# Editing a minibinder against an Hpt domain-containing protein

The starting design was a 92-residue helical minibinder that laid its first and fourth helices against a mostly helical surface of an Hpt domain-containing protein from a Myxococcales bacterium. All structures and binding outcomes here are computational estimates, and none was measured.

Target sequence, possibly one domain of the protein: MYRQNPAIMRLRAAYWASLPRKLDSIEVHCLAARSTAESLIQAVREVGQVKGTAGTIGFPDVAEVMSRLEAALIAYSTGERSWTEIEEALATARITVTSPRSKRRS

Starting binder: MSEELLISREEFFDAVDELLDTFLLGIKDDPERWAAFRRFVREESGSRFEEKYEAALEEEEPTEEAVQRFLDFADELFYYAQQFLREQAARQ

Structure prediction before any mutation:
Amino acid sequence: MYRQNPAIMRLRAAYWASLPRKLDSIEVHCLAARSTAESLIQAVREVGQVKGTAGTIGFPDVAEVMSRLEAALIAYSTGERSWTEIEEALATARITVTSPRSKRRS
Amino acid sequence: MSEELLISREEFFDAVDELLDTFLLGIKDDPERWAAFRRFVREESGSRFEEKYEAALEEEEPTEEAVQRFLDFADELFYYAQQFLREQAARQ
């Protein structure tokens, strides 16, 4: 973050624009995870991918909500938490990826 | 806005190169670690990561589609780089 590269800023904007689609895919796998372990594994994987990239490319709030969703999925897989916690985490993630957090200064 | 998507071809490739270096977390700097990482990703994903990496570097034009393909690849690359380093540390 010590020098703003215009191309990096464009890539950040494009990544932000892709987040609703990525969340749609995550949600599909989360819903299917109630029926198949394969879908649960895929959901955890996709959430982890977005968590890492979002945190690195400059969206720490997205990384935080993905971290919570990841934790909810893992706890669900062990029987520790219910599906309701995943639904709440998905709703929070949707709000986060649709909220214009950086618009005030840019 | 039509101008918000316009960056020079050169600027785009410089940004791609910077992000790939960042996402690789220094793994590519050591040839033995790079080779081990490629094996790790192949075992985990069942796909040729090297082919995807080279394809991402060969994009000629920063169309919206090309940018999204690169960003999808970067998600995967960074995830595997973190997993690889975690497993390397755990073996110590």
């Amino acid at each position: 973050m010590y020098r703003q590269n215009p191309a990096i800023m464009r890539l950040r904007a494009a990544y932000w624009a892709s987040l609703p689609r990525k969340l749609d895919s995550i949600e599909v796998h989360c819903l299917a995870a109630r029926s198949t372990a394969e879908s649960l594994i895929q959901a955890v994987r996709e959430v982890g991918q977005v968590k890492g990239t979002a945190g690195t490319i400059g969206f720490p709030d997205v990384a935080e909500v993905m971290s919570r969703l990841e934790a909810a999925l893992i706890a669900y897989s062990t029987g520790e938490r219910s599906w309701t916690e995943i639904e709440e985490a998905l709703a929070t993630a949707r709000i986060t990826v649709t909220s214009p957090r950086s618009k005030r200064r840019s | 806005m039509s101008e918000e998507l316009l960056i020079s071809r050169e600027e785009f490739f410089d940004a791609v190169d910077e992000l790939l270096d960042t996402f690789l977390l220094g793994i590519k700097d050591d040839p033995e670690r790079w080779a081990a990482f490629r094996r790790f990703v192949r075992e985990e994903s069942g796909s040729r990561f090297e082919e995807k990496y080279e394809a991402a570097l060969e994009e000629e034009e920063p169309t919206e589609e090309a940018v999204q393909r690169f960003l999808d690849f970067a998600d995967e690359l960074f995830y595997y780089a973190q997993q690889f380093l975690r497993e390397q540390a755990a073996r110590q």

The binder's loop residue I7, with F12, A15 and L19 from helix 1, covered a patch formed by the target's A7, I8, R10 and L11. On helix 4, binder D72 and D75 formed salt bridges at the target's basic pair, R21 and K22. Further along, binder F78 and Y79 rested on the target helix stretch from R45 to T56.

## D72->K and Y79->R

Making D72->K and Y79->R in helix 4 was predicted to weaken binding greatly. D72 had paired with target R21 and K22, while Y79 had lain against target R45, G48 and Q49. The mutant could not be placed reliably, but both edits put positive charge near positive charge, so repulsion is a likely cause.

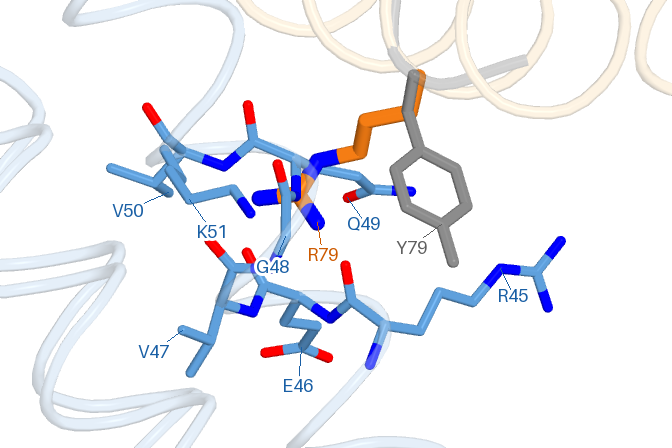
Y79->R laid onto the earlier pose near target R45, G48 and Q49, with the old side chain gray, the new one orange and target residues blue. Only one of the repeated predictions is pictured each time, with dashes for its possible hydrogen bonds; the text follows the consensus of the predictions, so the two can differ.

## E11->D and A15->N

The helix 1 edits E11->D and A15->N were strongly disfavored by the calculation. E11 had only grazed target A7, whereas A15 had nestled against target A7 and I8. No dependable complex emerged. A larger, polar asparagine may suit that nonpolar patch poorly, although neither edit was tested alone.

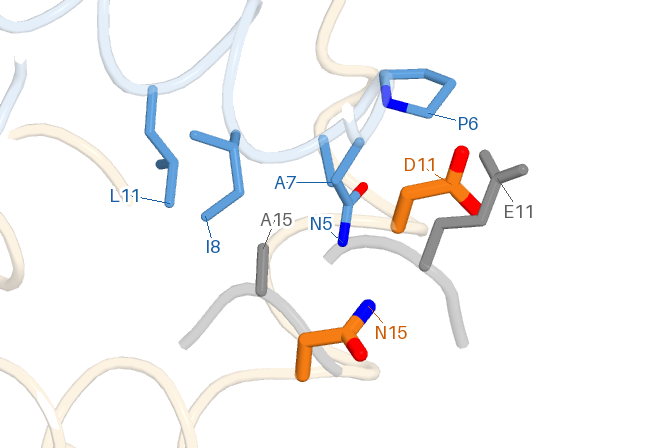
A15->N and E11->D laid onto the earlier pose beside target N5, A7, I8 and L11.

## A15->M and E76->L

For A15->M with E76->L, the predicted effect was large and negative. E76, on helix 4, had made little contact with target Q49, and the mutant's placement was uncertain. Methionine is nonpolar, so if position 15 was responsible both times, size is a plausible shared problem.

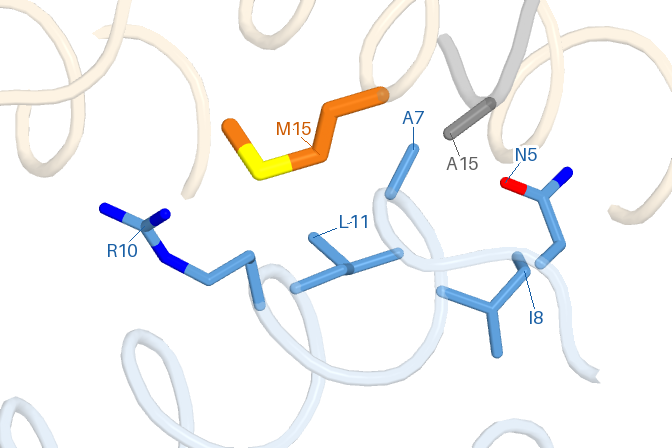
A15->M near target A7, I8 and L11.

## D75->W and Y80->F

Together, D75->W and Y80->F in helix 4 were predicted to weaken binding sharply. D75 had hydrogen-bonded to target Y15 and T53 and formed a salt bridge with target K22, while Y80 had merely brushed target R45. Tryptophan cannot reproduce that charged network, which may explain why no convincing pose was found.

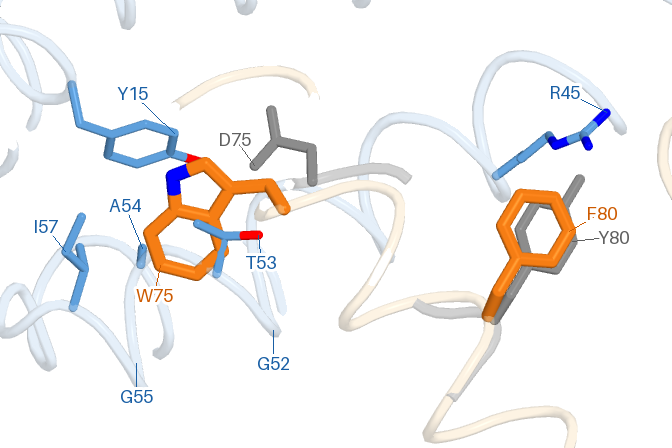
D75->W and Y80->F laid onto the earlier pose near target Y15, R45 and T53.

## E18->R and Q68->V

The calculation heavily disfavored E18->R with Q68->V. E18 on helix 1 had hydrogen-bonded to target N5, and Q68 on helix 4 to target R21 and the backbone of target A14. Valine's side chain cannot make such bonds, but without a trustworthy pose the cause remained open.

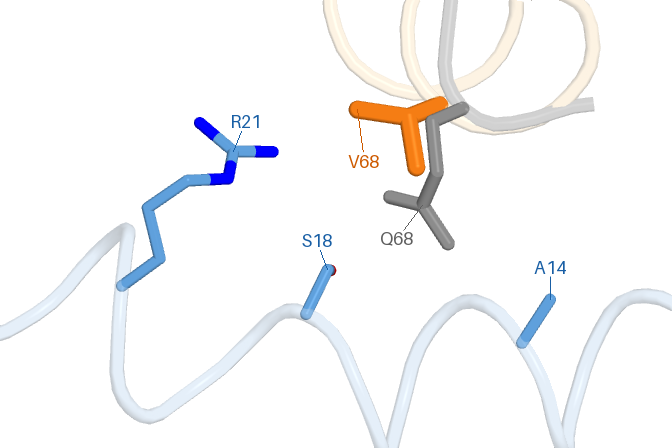
Q68->V beside target A14, S18 and R21.

## F12->W and L71->R

Combining F12->W with L71->R had a strongly negative predicted effect. F12 had touched target L11, and L71 on helix 4 had leaned on target A14 and Y15. The new arrangement was unresolved. Extra bulk or a partly buried charge could each have disrupted this nonpolar packing.

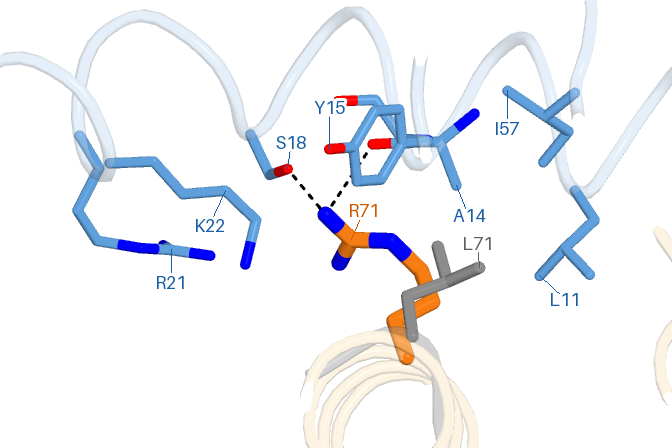
L71->R among target A14, Y15, R21 and K22.

## E4->T and F12->A

E4->T with F12->A left predicted binding essentially unchanged. Loop position 4 lost its faint contact with target R10, and A12 scarcely reached target L11. Binder L6 and I7 picked up packing on target A14, and I7 on target L11, perhaps offsetting losses here and elsewhere. The starting design remained the running best.

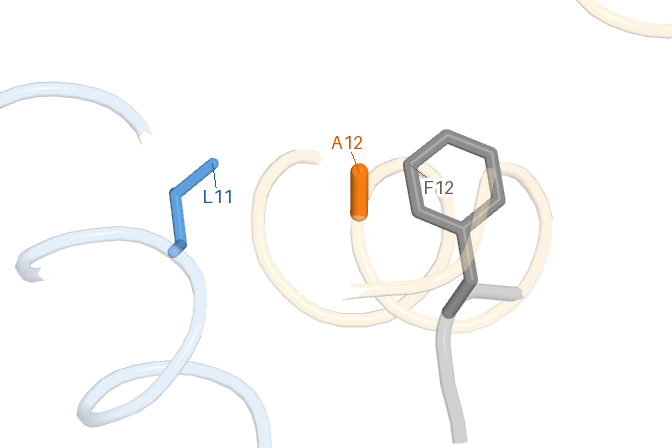
F12->A near target L11, with the old binder laid onto the new pose.

## A74->L and Q82->I

A74->L and Q82->I, both in helix 4, were predicted to strengthen binding greatly. The contacts do not explain why: L74 only skimmed target T53, as alanine had, and I82 lost glutamine's slight contact with target G52. Added nonpolar bulk might have helped the helix settle. Both edits were carried forward in the new running best.

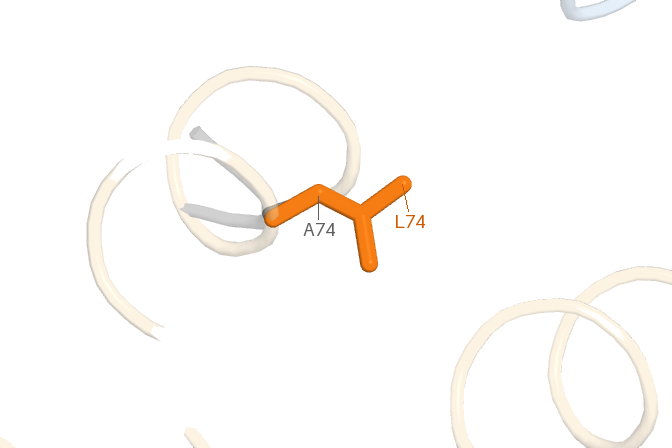
A74->L, with no target residue close enough to be drawn.

## L5->A and K52->L

The mutant carrying L5->A and K52->L was strongly disfavored by the calculation. Loop position 5 gave up a marginal contact with target R10, while position 52 on helix 3 had no lasting target contact in either form. Packing changed elsewhere, with binder L19 trading target I8 for Y2, so the effect may have been indirect.

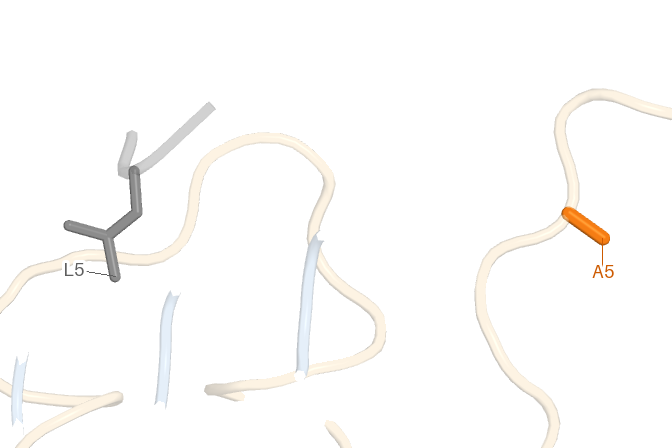
L5->A, with the old binder laid onto the new pose and no target residue near enough to draw.

## L5->A and Q68->E

Pairing L5->A with Q68->E was predicted to weaken binding. Neither new residue held a steady contact with the target, so Q68's hydrogen bonds to target A14 and R21 were gone. That loss may have outweighed the packing gained between binder Y79 and target G48.

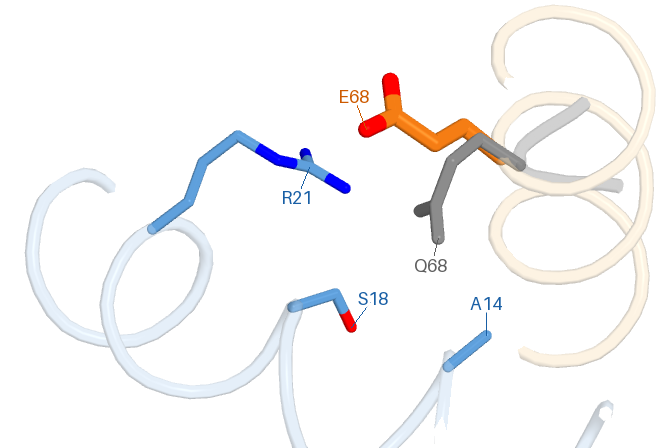
Q68->E near target A14, S18 and R21.

## Q68->E and Y80->Q

With Q68->E and Y80->Q, the predicted effect was severely negative. The edits replaced the hydrogen-bonding glutamine and a tyrosine at the fringe of target R45. The binder could not be positioned with confidence, leaving no new contacts to interpret.

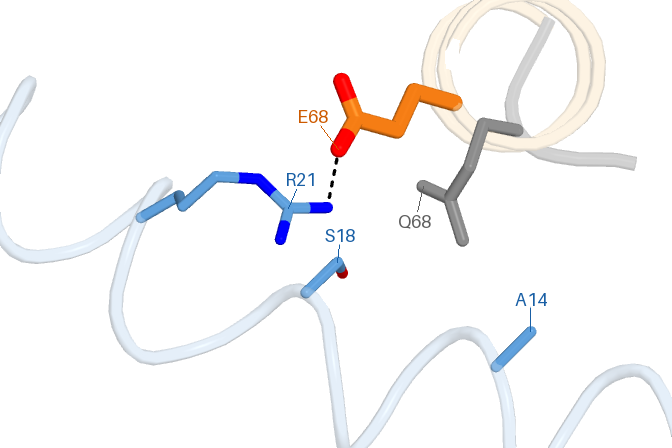
Q68->E alongside target A14, S18 and R21.

## D14->E, F23->T, L25->G and Q68->E

The combination of D14->E, F23->T, L25->G and Q68->E was strongly favored by the calculation. The pose shifted. On helix 1, E14 reached target A7, where D14 had held no contact, and T23 kept only a trace of F23's packing on target T53 and T56. Loop position 25 still had no steady partner. E68 exchanged glutamine's hydrogen bonds for a salt bridge with target R21.

The binder's E4 backbone also bonded to target R10, and its L5 met target A13, although some helix 4 packing was lost. Since Q68->E had appeared in two disfavored mutants, its salt bridge probably depended on the new pose. No single edit can take the credit, and all four entered the running best.

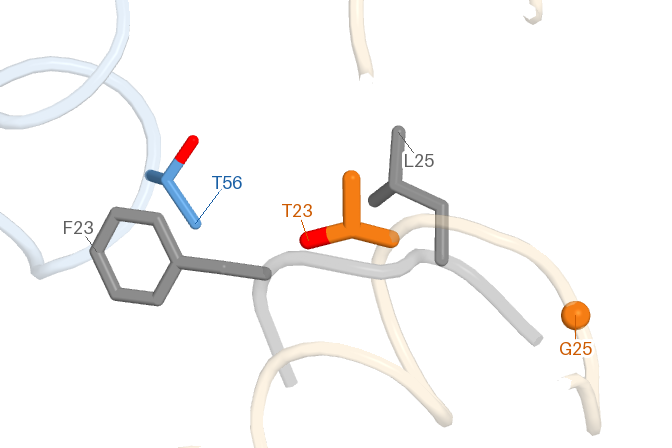
F23->T and L25->G near target T56, with the old binder laid onto the new pose.

## I7->E and T23->Q

I7->E with T23->Q was predicted to weaken binding substantially. I7 had rested on target R10 and L11, but glutamate held neither, and the nearby loop contacts with target R10 and A13 disappeared. Q23 grazed target T56 much as threonine had. This suggests that isoleucine had helped anchor the loop.

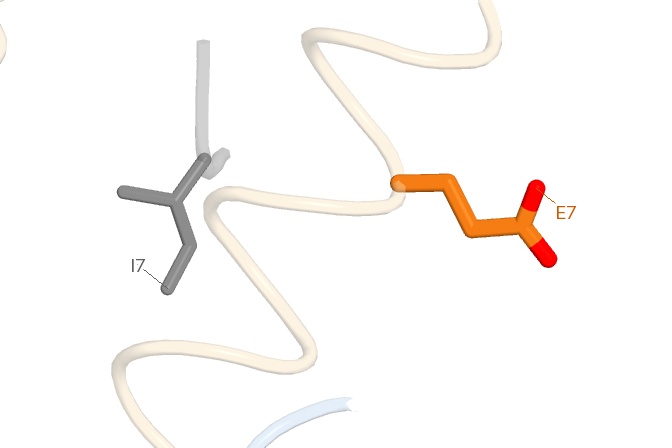
I7->E, with the old binder laid onto the new pose and no target residue within drawing range.

## E11->R and L71->F

The predicted effect of E11->R plus L71->F was strongly negative. E11's salt bridge with target R10 gave way to two neighboring positive charges. F71 actually extended leucine's packing from target Y15 to L11 and A14 and added a backbone hydrogen bond to target K22. Repulsion at position 11 may have outweighed those gains.

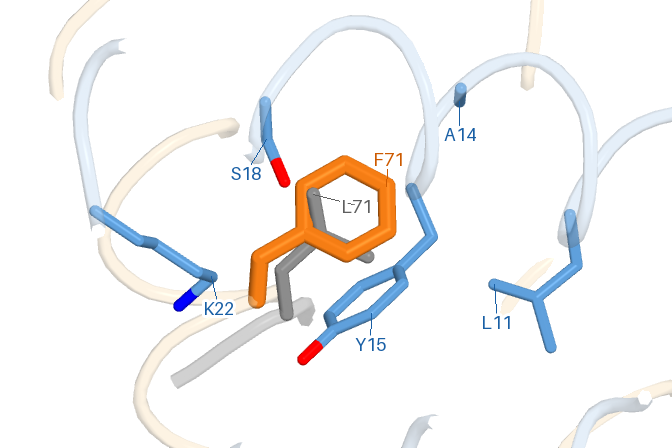
L71->F among target L11, A14, Y15 and K22.

## L5->A and V41->A

The calculation favored L5->A with V41->A. Where L5 had touched target A13, A5 sat against both A13 and A14. Position 41, on helix 2, had no steady target contact before or after. The binder also gained a backbone hydrogen bond from E3 to target R10, plus packing of L24 on target T56 and L71 on target A14.

L5->A had been in disfavored mutants before the pose shifted, so its value may depend on the pose or the accompanying edit. Both edits joined the running best.

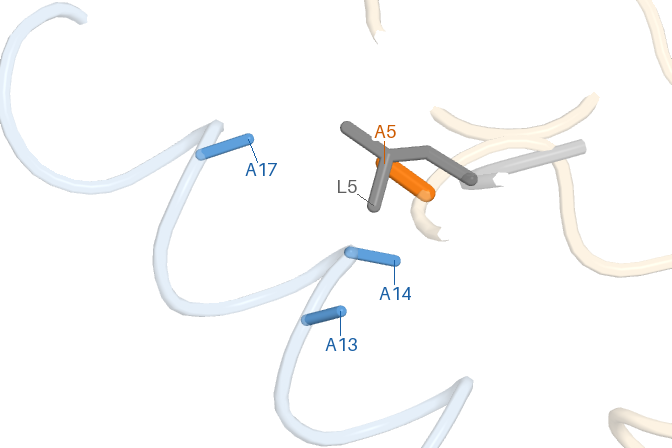
L5->A beside target A13, A14 and A17.

## A15->K and F78->L

A15->K and F78->L were predicted to weaken binding by a wide margin. A15 had been tucked against target A7, I8 and L11, and F78 had covered target T53 and T56. No reliable pose remained. A long, charged lysine probably fitted poorly, though losing the aromatic ring may also have mattered.

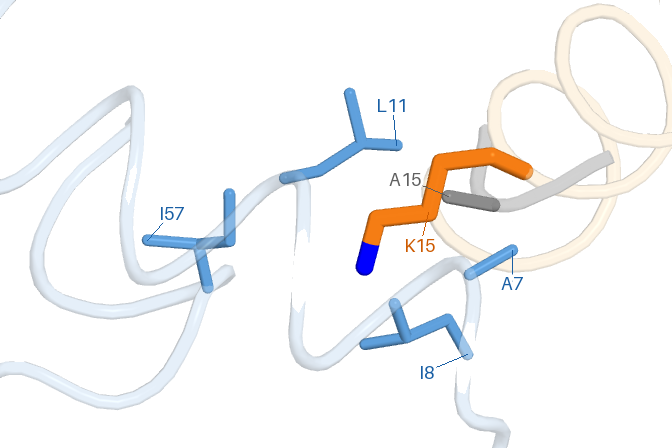
A15->K near target A7, I8, L11 and I57.

## The resulting design

The best design overall carried L5->A, D14->E, F23->T, L25->G, V41->A, Q68->E, A74->L and Q82->I. It was predicted to bind far better than the start, with a confidently modelled interface. In this complex, binder L74 lay against target L11, Y15 and T53, and binder I82 against target G52.

Final binder: MSEEALISREEFFEAVDELLDTTLGGIKDDPERWAAFRRFAREESGSRFEEKYEAALEEEEPTEEAVERFLDFLDELFYYAIQFLREQAARQ

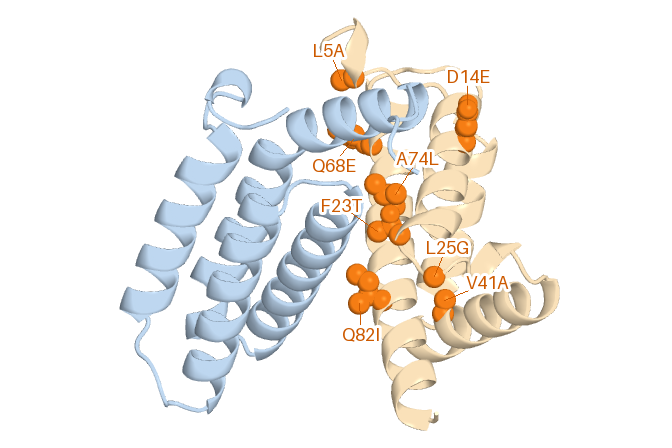
The whole final complex, with the target pale blue, the binder pale orange and side chains that differ from the start as orange spheres.

## What this target wants from a binder

The predictions favor a nonpolar center, with isoleucine at binder position 7, a small alanine at 15, leucines at 71 and 74, and aromatic rings at 78 and 79. Around it, they favor acids facing the target's basic residues: E11 at target R10, E68 at target R21 in the shifted pose, and D75 at target K22, where it also hydrogen-bonds to target Y15 and T53. Alanine at binder position 5 suited target A13 and A14 only in the later setting.

The predictions argue against positive charge near target R10, R21, K22 or R45, against enlarging binder position 15, and against putting charge at 7 or 71 or bulk at 75. Because every mutant combined edits, these preferences remain inferences about individual positions.